User: The target is protein MOR1-like, from fabids: MPRVLAGTNGPTDWNEALDIISFGSPEQSVEGMKVVCHELTQATNDPEGSAMDELIKDADRLVSCLANKVAKTFDFSLTGASSRSCKYVLNTLMQTFQNKRLAYAVKESTLDSLIIELLMWLLDERVPHMDDGSQLLKALNVLMLKILDNADRTSSFVVLINLLRPLDP

The starting minibinder is: SKKKRRRMRKMIAYILFLLGYLAKLIEKEVEELEDSDIDEEEKEKAKKKLTEYIKEIPELEEILKEKIEELEEEEKKE

Backbone model:
Amino acid sequence: MPRVLAGTNGPTDWNEALDIISFGSPEQSVEGMKVVCHELTQATNDPEGSAMDELIKDADRLVSCLANKVAKTFDFSLTGASSRSCKYVLNTLMQTFQNKRLAYAVKESTLDSLIIELLMWLLDERVPHMDDGSQLLKALNVLMLKILDNADRTSSFVVLINLLRPLDP
Amino acid sequence: SKKKRRRMRKMIAYILFLLGYLAKLIEKEVEELEDSDIDEEEKEKAKKKLTEYIKEIPELEEILKEKIEELEEEEKKE
Repeated sequence: MPRVLAGTNGPTDWNEALDIISFGSPEQSVEGMKVVCHELTQATNDPEGSAMDELIKDADRLVSCLANKVAKTFDFSLTGASSRSCKYVLNTLMQTFQNKRLAYAVKESTLDSLIIELLMWLLDERVPHMDDGSQLLKALNVLMLKILDNADRTSSFVVLINLLRPLDP
Repeated sequence: SKKKRRRMRKMIAYILFLLGYLAKLIEKEVEELEDSDIDEEEKEKAKKKLTEYIKEIPELEEILKEKIEELEEEEKKE
């Protein structure tokens, strides 16, 4: 039974959720993101438990698959489709980076990939014209600031300086 | 093209804003540390940790100043 390809049942655990986020359509990935958000909430609400310790071990895999999904959901919505999956990806990233321990654990290279992705969409002139485009732009900016609030400071500076240094107006 | 250069200038301006935002976060953290009840030895250790990464990015002030000046000069042309 292909449990990772959710329909009416949806994924039931973390690994299944990440698989459908990685390999499912934008719309299918929403069910995976609901499971991820639930697990993040549960781990955050039980700081004395070991759940957050386990999530931290997977921080880079989580953020990498969500970063890749940003592009896929935005491409999907650029066809004229609903922005629902875009909002779910950005909200899931938002919940990920709200947790300081989890955000701090994201490696510099993963952070670099995510920041580049968000920056490209923030500056893409087509986004304001998408379904709820102004809301998406606000969400992109708020998420960028949340990342800087909670991610490793050194990694954040290095990523931004390395992006800036080669740019020529 | 003009459109590509305008997008590039917006990217530079936004990255400069983000760097400024990070700098303000560090200033706030140092202020909170100075106001804390921990002993002075641990304060100095923590402050060193907070600012150590700046030393890993040589020419940071020069890069920021250069990009700001370049951006301002391009804005005046438009």

All structures and changes in binding discussed here come from prediction, not measurement.

The first mutant is Glu56Thr, in the binder's second helix, where Glu56 grazes target Thr154. What happens?

Advisor: Computed binding drops sharply, and no reliable pose emerges. So faint a contact does not explain the loss.

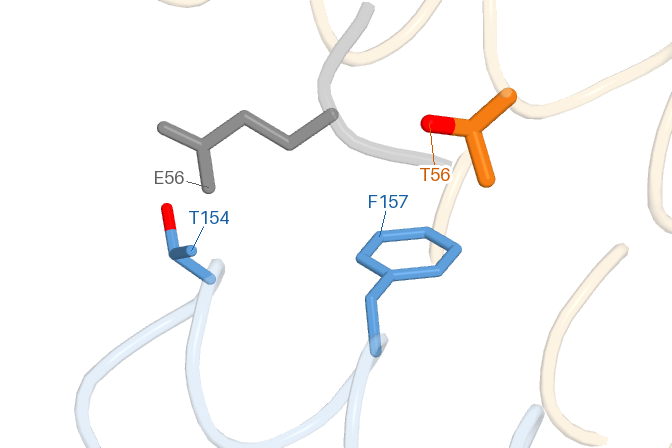
Glu56Thr overlaid on the earlier pose near Thr154 and Phe157, with the old side chain gray, the new one orange and target residues blue. These views use one predicted model apiece and draw its polar contacts as dashes; the text counts only contacts that most of the models share.

User: And Met11Trp, in the first helix? Met11 rests against target Leu119, Leu123 and Leu167.

Advisor: It is predicted to be advantageous and becomes the best design so far. Trp11 keeps Leu119 and Leu123 and trades Leu167 for Met120. A broad ring may suit this hydrophobic patch, though contacts also shift elsewhere.

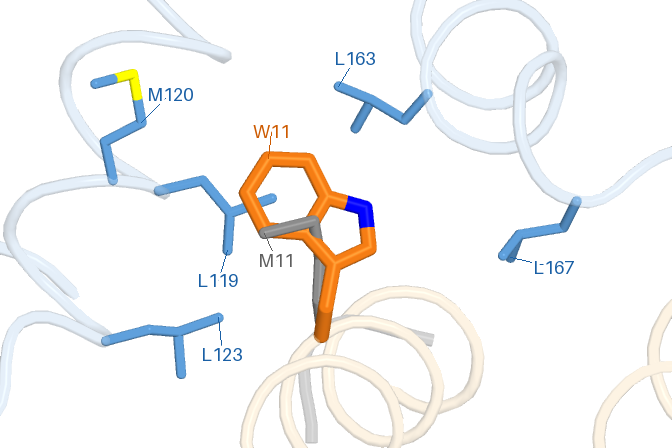
Met11Trp with target Leu119, Met120, Leu123, Leu163 and Leu167.

User: What about Arg7Asn? Arg7 brushes target Met120, Leu123 and Asp124.

Advisor: This scores below the best design so far. Asn7 only skims Leu123 and Glu125. Losing a positive charge near acidic target residues may be the cost.

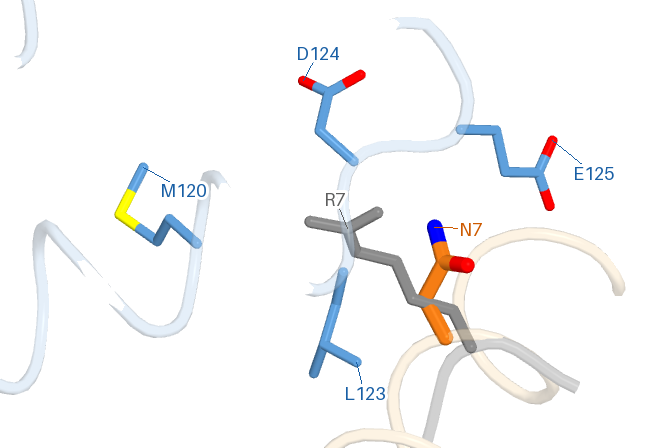
Arg7Asn with target Met120, Leu123, Asp124 and Glu125.

User: Next is Tyr53Phe with Leu64Trp. Tyr53 lies against target Thr154 and Phe157, hydrogen bonding to the threonine, while Leu64 meets target Leu164.

Advisor: Computed binding goes down. Phe53 keeps the packing without the hydrogen bond, and Trp64 spreads onto Leu167, Asp168 and Pro169. Either the missing hydroxyl or the added bulk could be responsible.

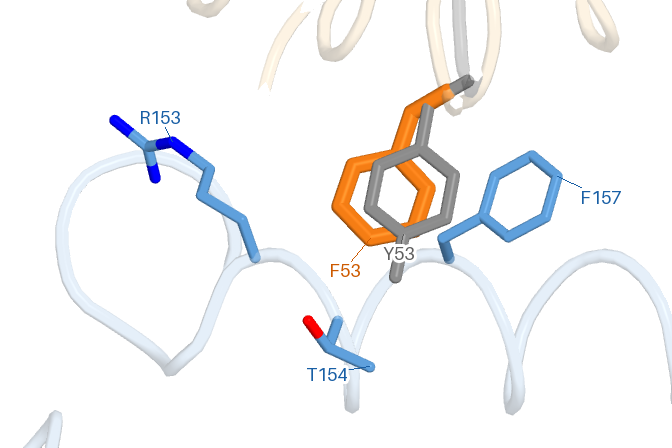
Tyr53Phe with target Arg153, Thr154 and Phe157.

User: How does Lys49Phe fare? Lys49 lightly touches target Thr154.

Advisor: It is predicted to be very damaging. Phe49 finds no stable partner, and binder residues Leu25 and Glu56 lose contacts. The ring may be poorly suited to this polar edge, but the size of the drop is unexplained.

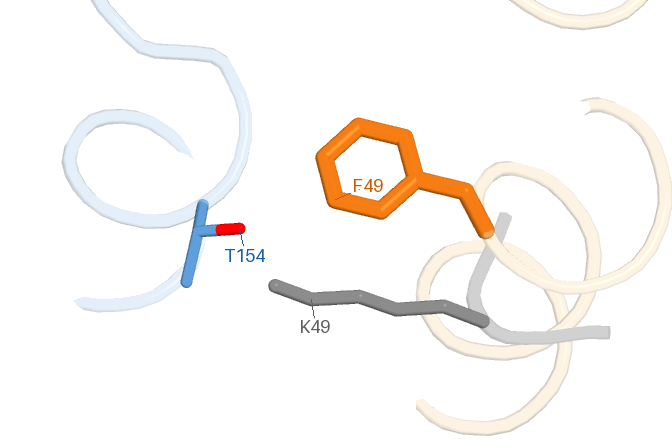
Lys49Phe with target Thr154.

User: And Ile26Leu, where Ile26 just reaches target Arg153?

Advisor: Computed binding goes up, so Leu26 joins Trp11 in the best design so far. It packs against Arg153, probably because leucine's branching fits the arginine's hydrocarbon stem better.

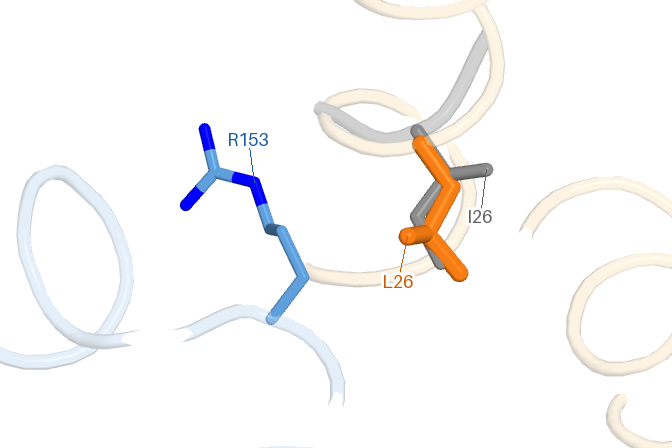
Ile26Leu with target Arg153.

User: Now Tyr14Ile with Leu19Asn. Tyr14 contacts target Leu119, Leu122 and Met144 and hydrogen bonds to Asn141. Leu19 sits on target Leu160.

Advisor: The pair scores far below the best design so far, with no dependable pose. One substitution removes a ring and its hydrogen bond, and the other puts a polar amide against leucine. Either could undermine the interface.

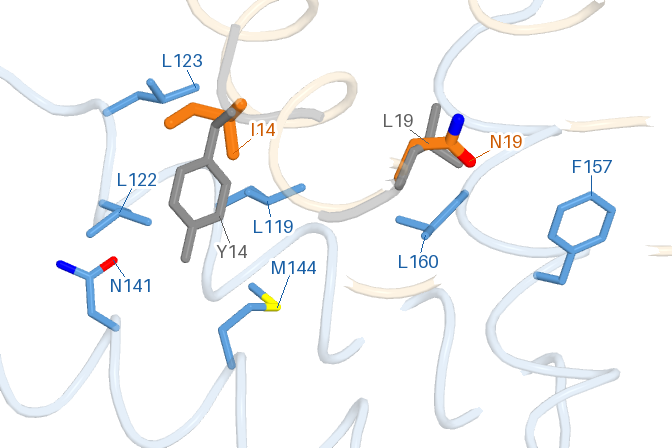
Tyr14Ile and Leu19Asn with target Leu119, Leu122, Asn141, Met144 and Leu160.

User: What of Phe17Tyr with Tyr53Phe? Phe17 leans on target Leu145, and Tyr53 on target Thr154 and Phe157.

Advisor: Together they are predicted to be tolerated, with no clear gain, and are not kept. Both rings retain their packing, and Tyr17 adds a hydrogen bond to Asn141. The hydroxyl at 53 may be dispensable, unless the new bond offsets its loss.

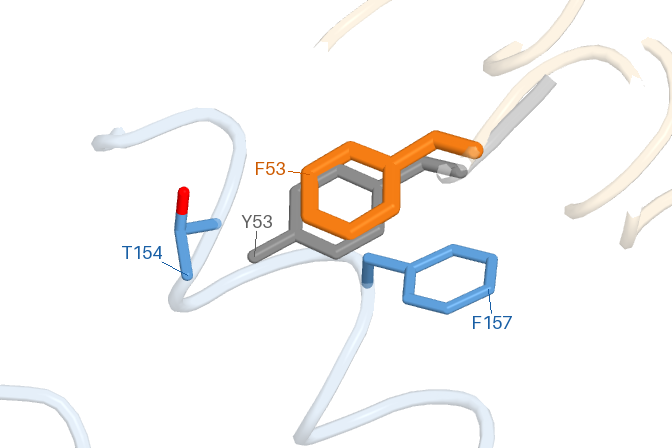
Tyr53Phe with target Thr154 and Phe157.

User: And Leu19Glu with Leu26Gln? These leucines contact target Leu160 and Arg153, respectively.

Advisor: Computed binding falls steeply, and the pose becomes uncertain. Both mutants with a polar residue at 19 fare badly, suggesting that Leu160 needs a hydrophobic partner, though each carries a second substitution.

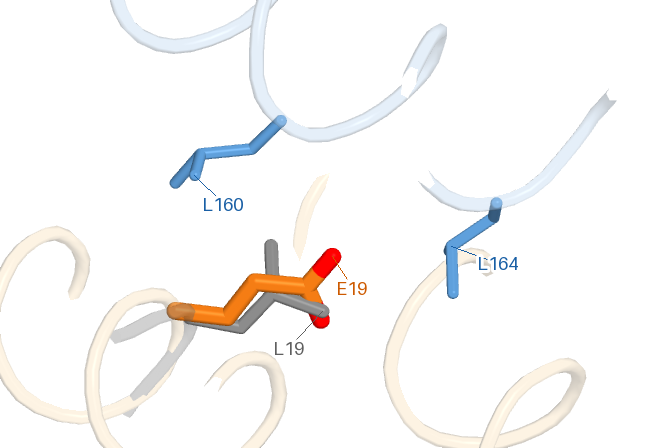
Leu19Glu with target Leu160 and Leu164.

User: Next come Lys10Asn and Trp11Met. Lys10 grazes target Leu123. Trp11 covers target Leu119, Met120 and Leu123, and in this design hydrogen bonds to the Leu163 backbone.

Advisor: The mutant scores about level with the best design so far, which stays. Asn10 still grazes Leu123, and Met11 keeps only that leucine. The contacts do not explain why this costs so little, and tryptophan's earlier advantage may depend on context.

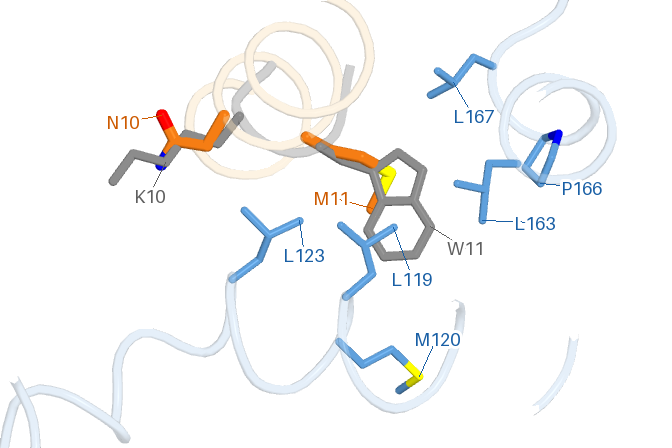
Trp11Met and Lys10Asn with target Leu119, Met120, Leu123 and Leu163.

User: How about Leu25Lys with Lys49Arg? Leu25 nestles against target Leu148 and Arg153, and Lys49 skims target Thr154.

Advisor: The combination is predicted to be severely damaging. Lys25 forms a salt bridge with Asp149, but leaves Leu148 and sits near the positive Arg153. Repulsion and lost packing may outweigh the bridge. Arg49 still skims Thr154, and its share is unknown.

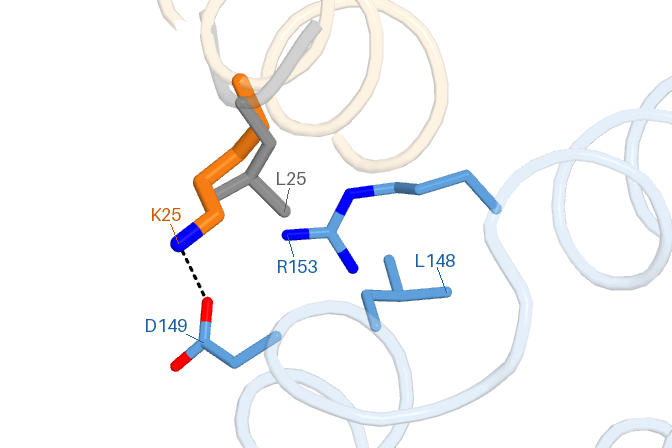
Leu25Lys with target Leu148, Asp149 and Arg153.

User: And Leu25Asp with Ile57Leu? Leu25 has the same partners, and Ile57 contacts target Phe157.

Advisor: Computed binding goes down a long way. Asp25 pairs with Arg153 but approaches the negative Asp149, while Leu57 keeps Phe157. Neither mutant isolates position 25, but either charge there meets a like charge, a plausible penalty.

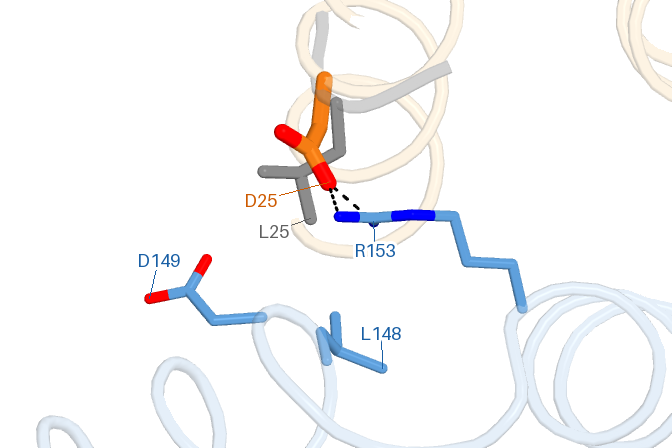
Leu25Asp with target Leu148, Asp149 and Arg153.

User: What about Trp11Tyr with Leu25Val? Trp11 touches target Leu119, Met120, Leu123 and the Leu163 backbone, and Leu25 touches target Leu148 and Arg153.

Advisor: This scores above the best design so far, and both substitutions are carried forward. Tyr11 keeps the backbone hydrogen bond and packs among Leu119, Leu123, Leu163 and Leu167. Val25 only brushes Leu148, Asp149 and Arg153, while binder Arg7 gains a salt bridge to Glu125. Tyrosine may fit the leucine cluster better, but the credit cannot be divided.

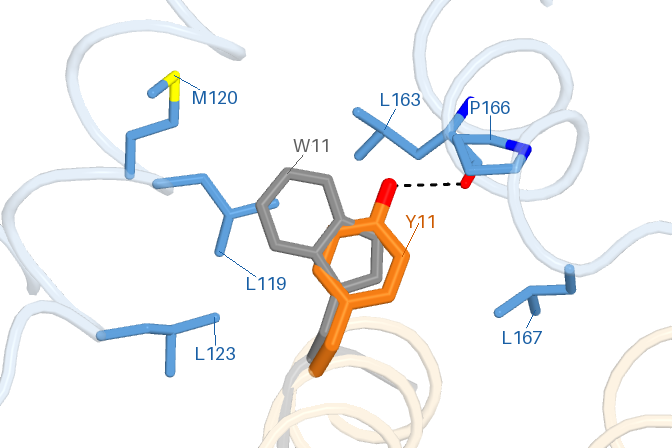
Trp11Tyr with target Leu119, Leu123, Leu163 and Leu167.

User: And Glu29Asp? Glu29 lies along target Arg153 and forms a salt bridge with it.

Advisor: Computed binding is essentially unchanged, so Glu29 stays. Asp29 loses the packing but keeps the bridge, suggesting that charge matters more than length.

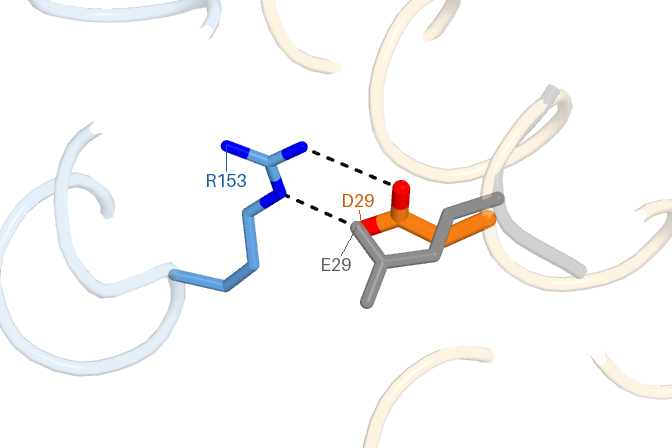
Glu29Asp with target Arg153.

User: What does Leu18Ile do? Leu18 sits among target Met144, Leu148 and Leu160.

Advisor: It is predicted to be tolerated but no improvement, and Leu18 remains. Ile18 lets go of Met144 yet holds both leucines, which seems sufficient.

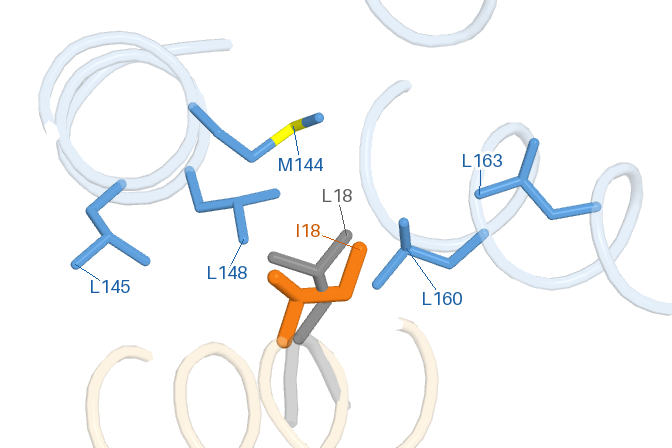
Leu18Ile with target Met144, Leu148 and Leu160.

User: And Lys67Leu, where Lys67 makes only glancing contact with target Leu167?

Advisor: It scores far below the best design so far. Leu67 gains no real packing, and binder Lys49 loses a hydrogen bond to Thr154. Removing a positive charge near target Asp168 might matter, but the contacts leave so large a loss unexplained.

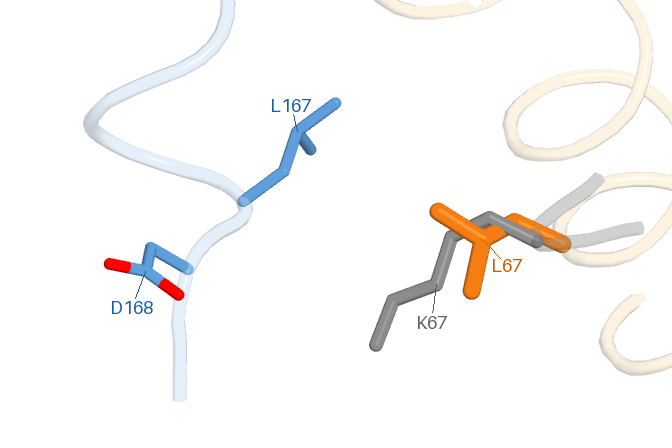
Lys67Leu with target Leu167 and Asp168.

User: Which design is best overall?

Advisor: The one carrying Met11Tyr, Leu25Val and Ile26Leu. It has a confidently modelled interface and computed binding far above the start: SKKKRRRMRKYIAYILFLLGYLAKVLEKEVEELEDSDIDEEEKEKAKKKLTEYIKEIPELEEILKEKIEELEEEEKKE

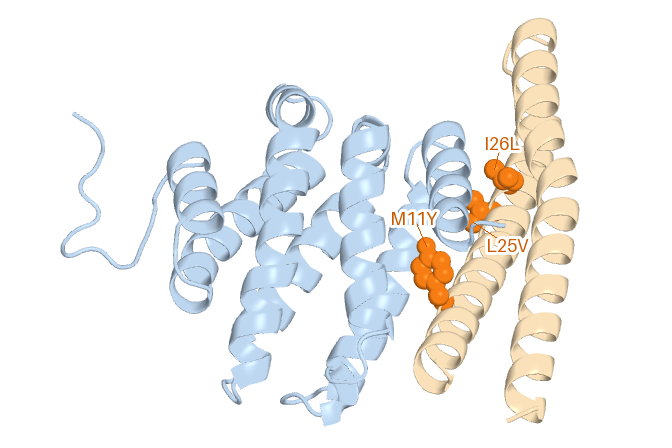
The final complex, with the target pale blue, the binder pale orange and side chains that differ from the start as orange spheres.

User: What does this target want from a binder?

Advisor: The predictions favor a hydrophobic face on the binder's first helix, edged with polar contacts. Tyr11 fills the patch around target Leu119, Leu123 and Leu167 and bonds to the Leu163 backbone. Tyr14 and Tyr21 combine packing with hydrogen bonds to target Asn141 and Asp149, and a ring at 17 covers Leu145. Aliphatic side chains at 15, 18, 19 and 22 meet the stretch around target Leu148, Leu160 and Leu164.

Near target Arg153, the predictions favor an uncharged residue such as valine at 25, leucine at 26 and an acid at 29. Arg7 supplies a positive partner for target Glu125, and the second helix adds a ring at 53 against Thr154 and Phe157.

They disfavor polar residues at 19 and either charge at 25, although that evidence comes from paired substitutions. They also favor keeping Lys49, Glu56 and Lys67, since replacing even these lightly engaged residues can sharply lower computed binding.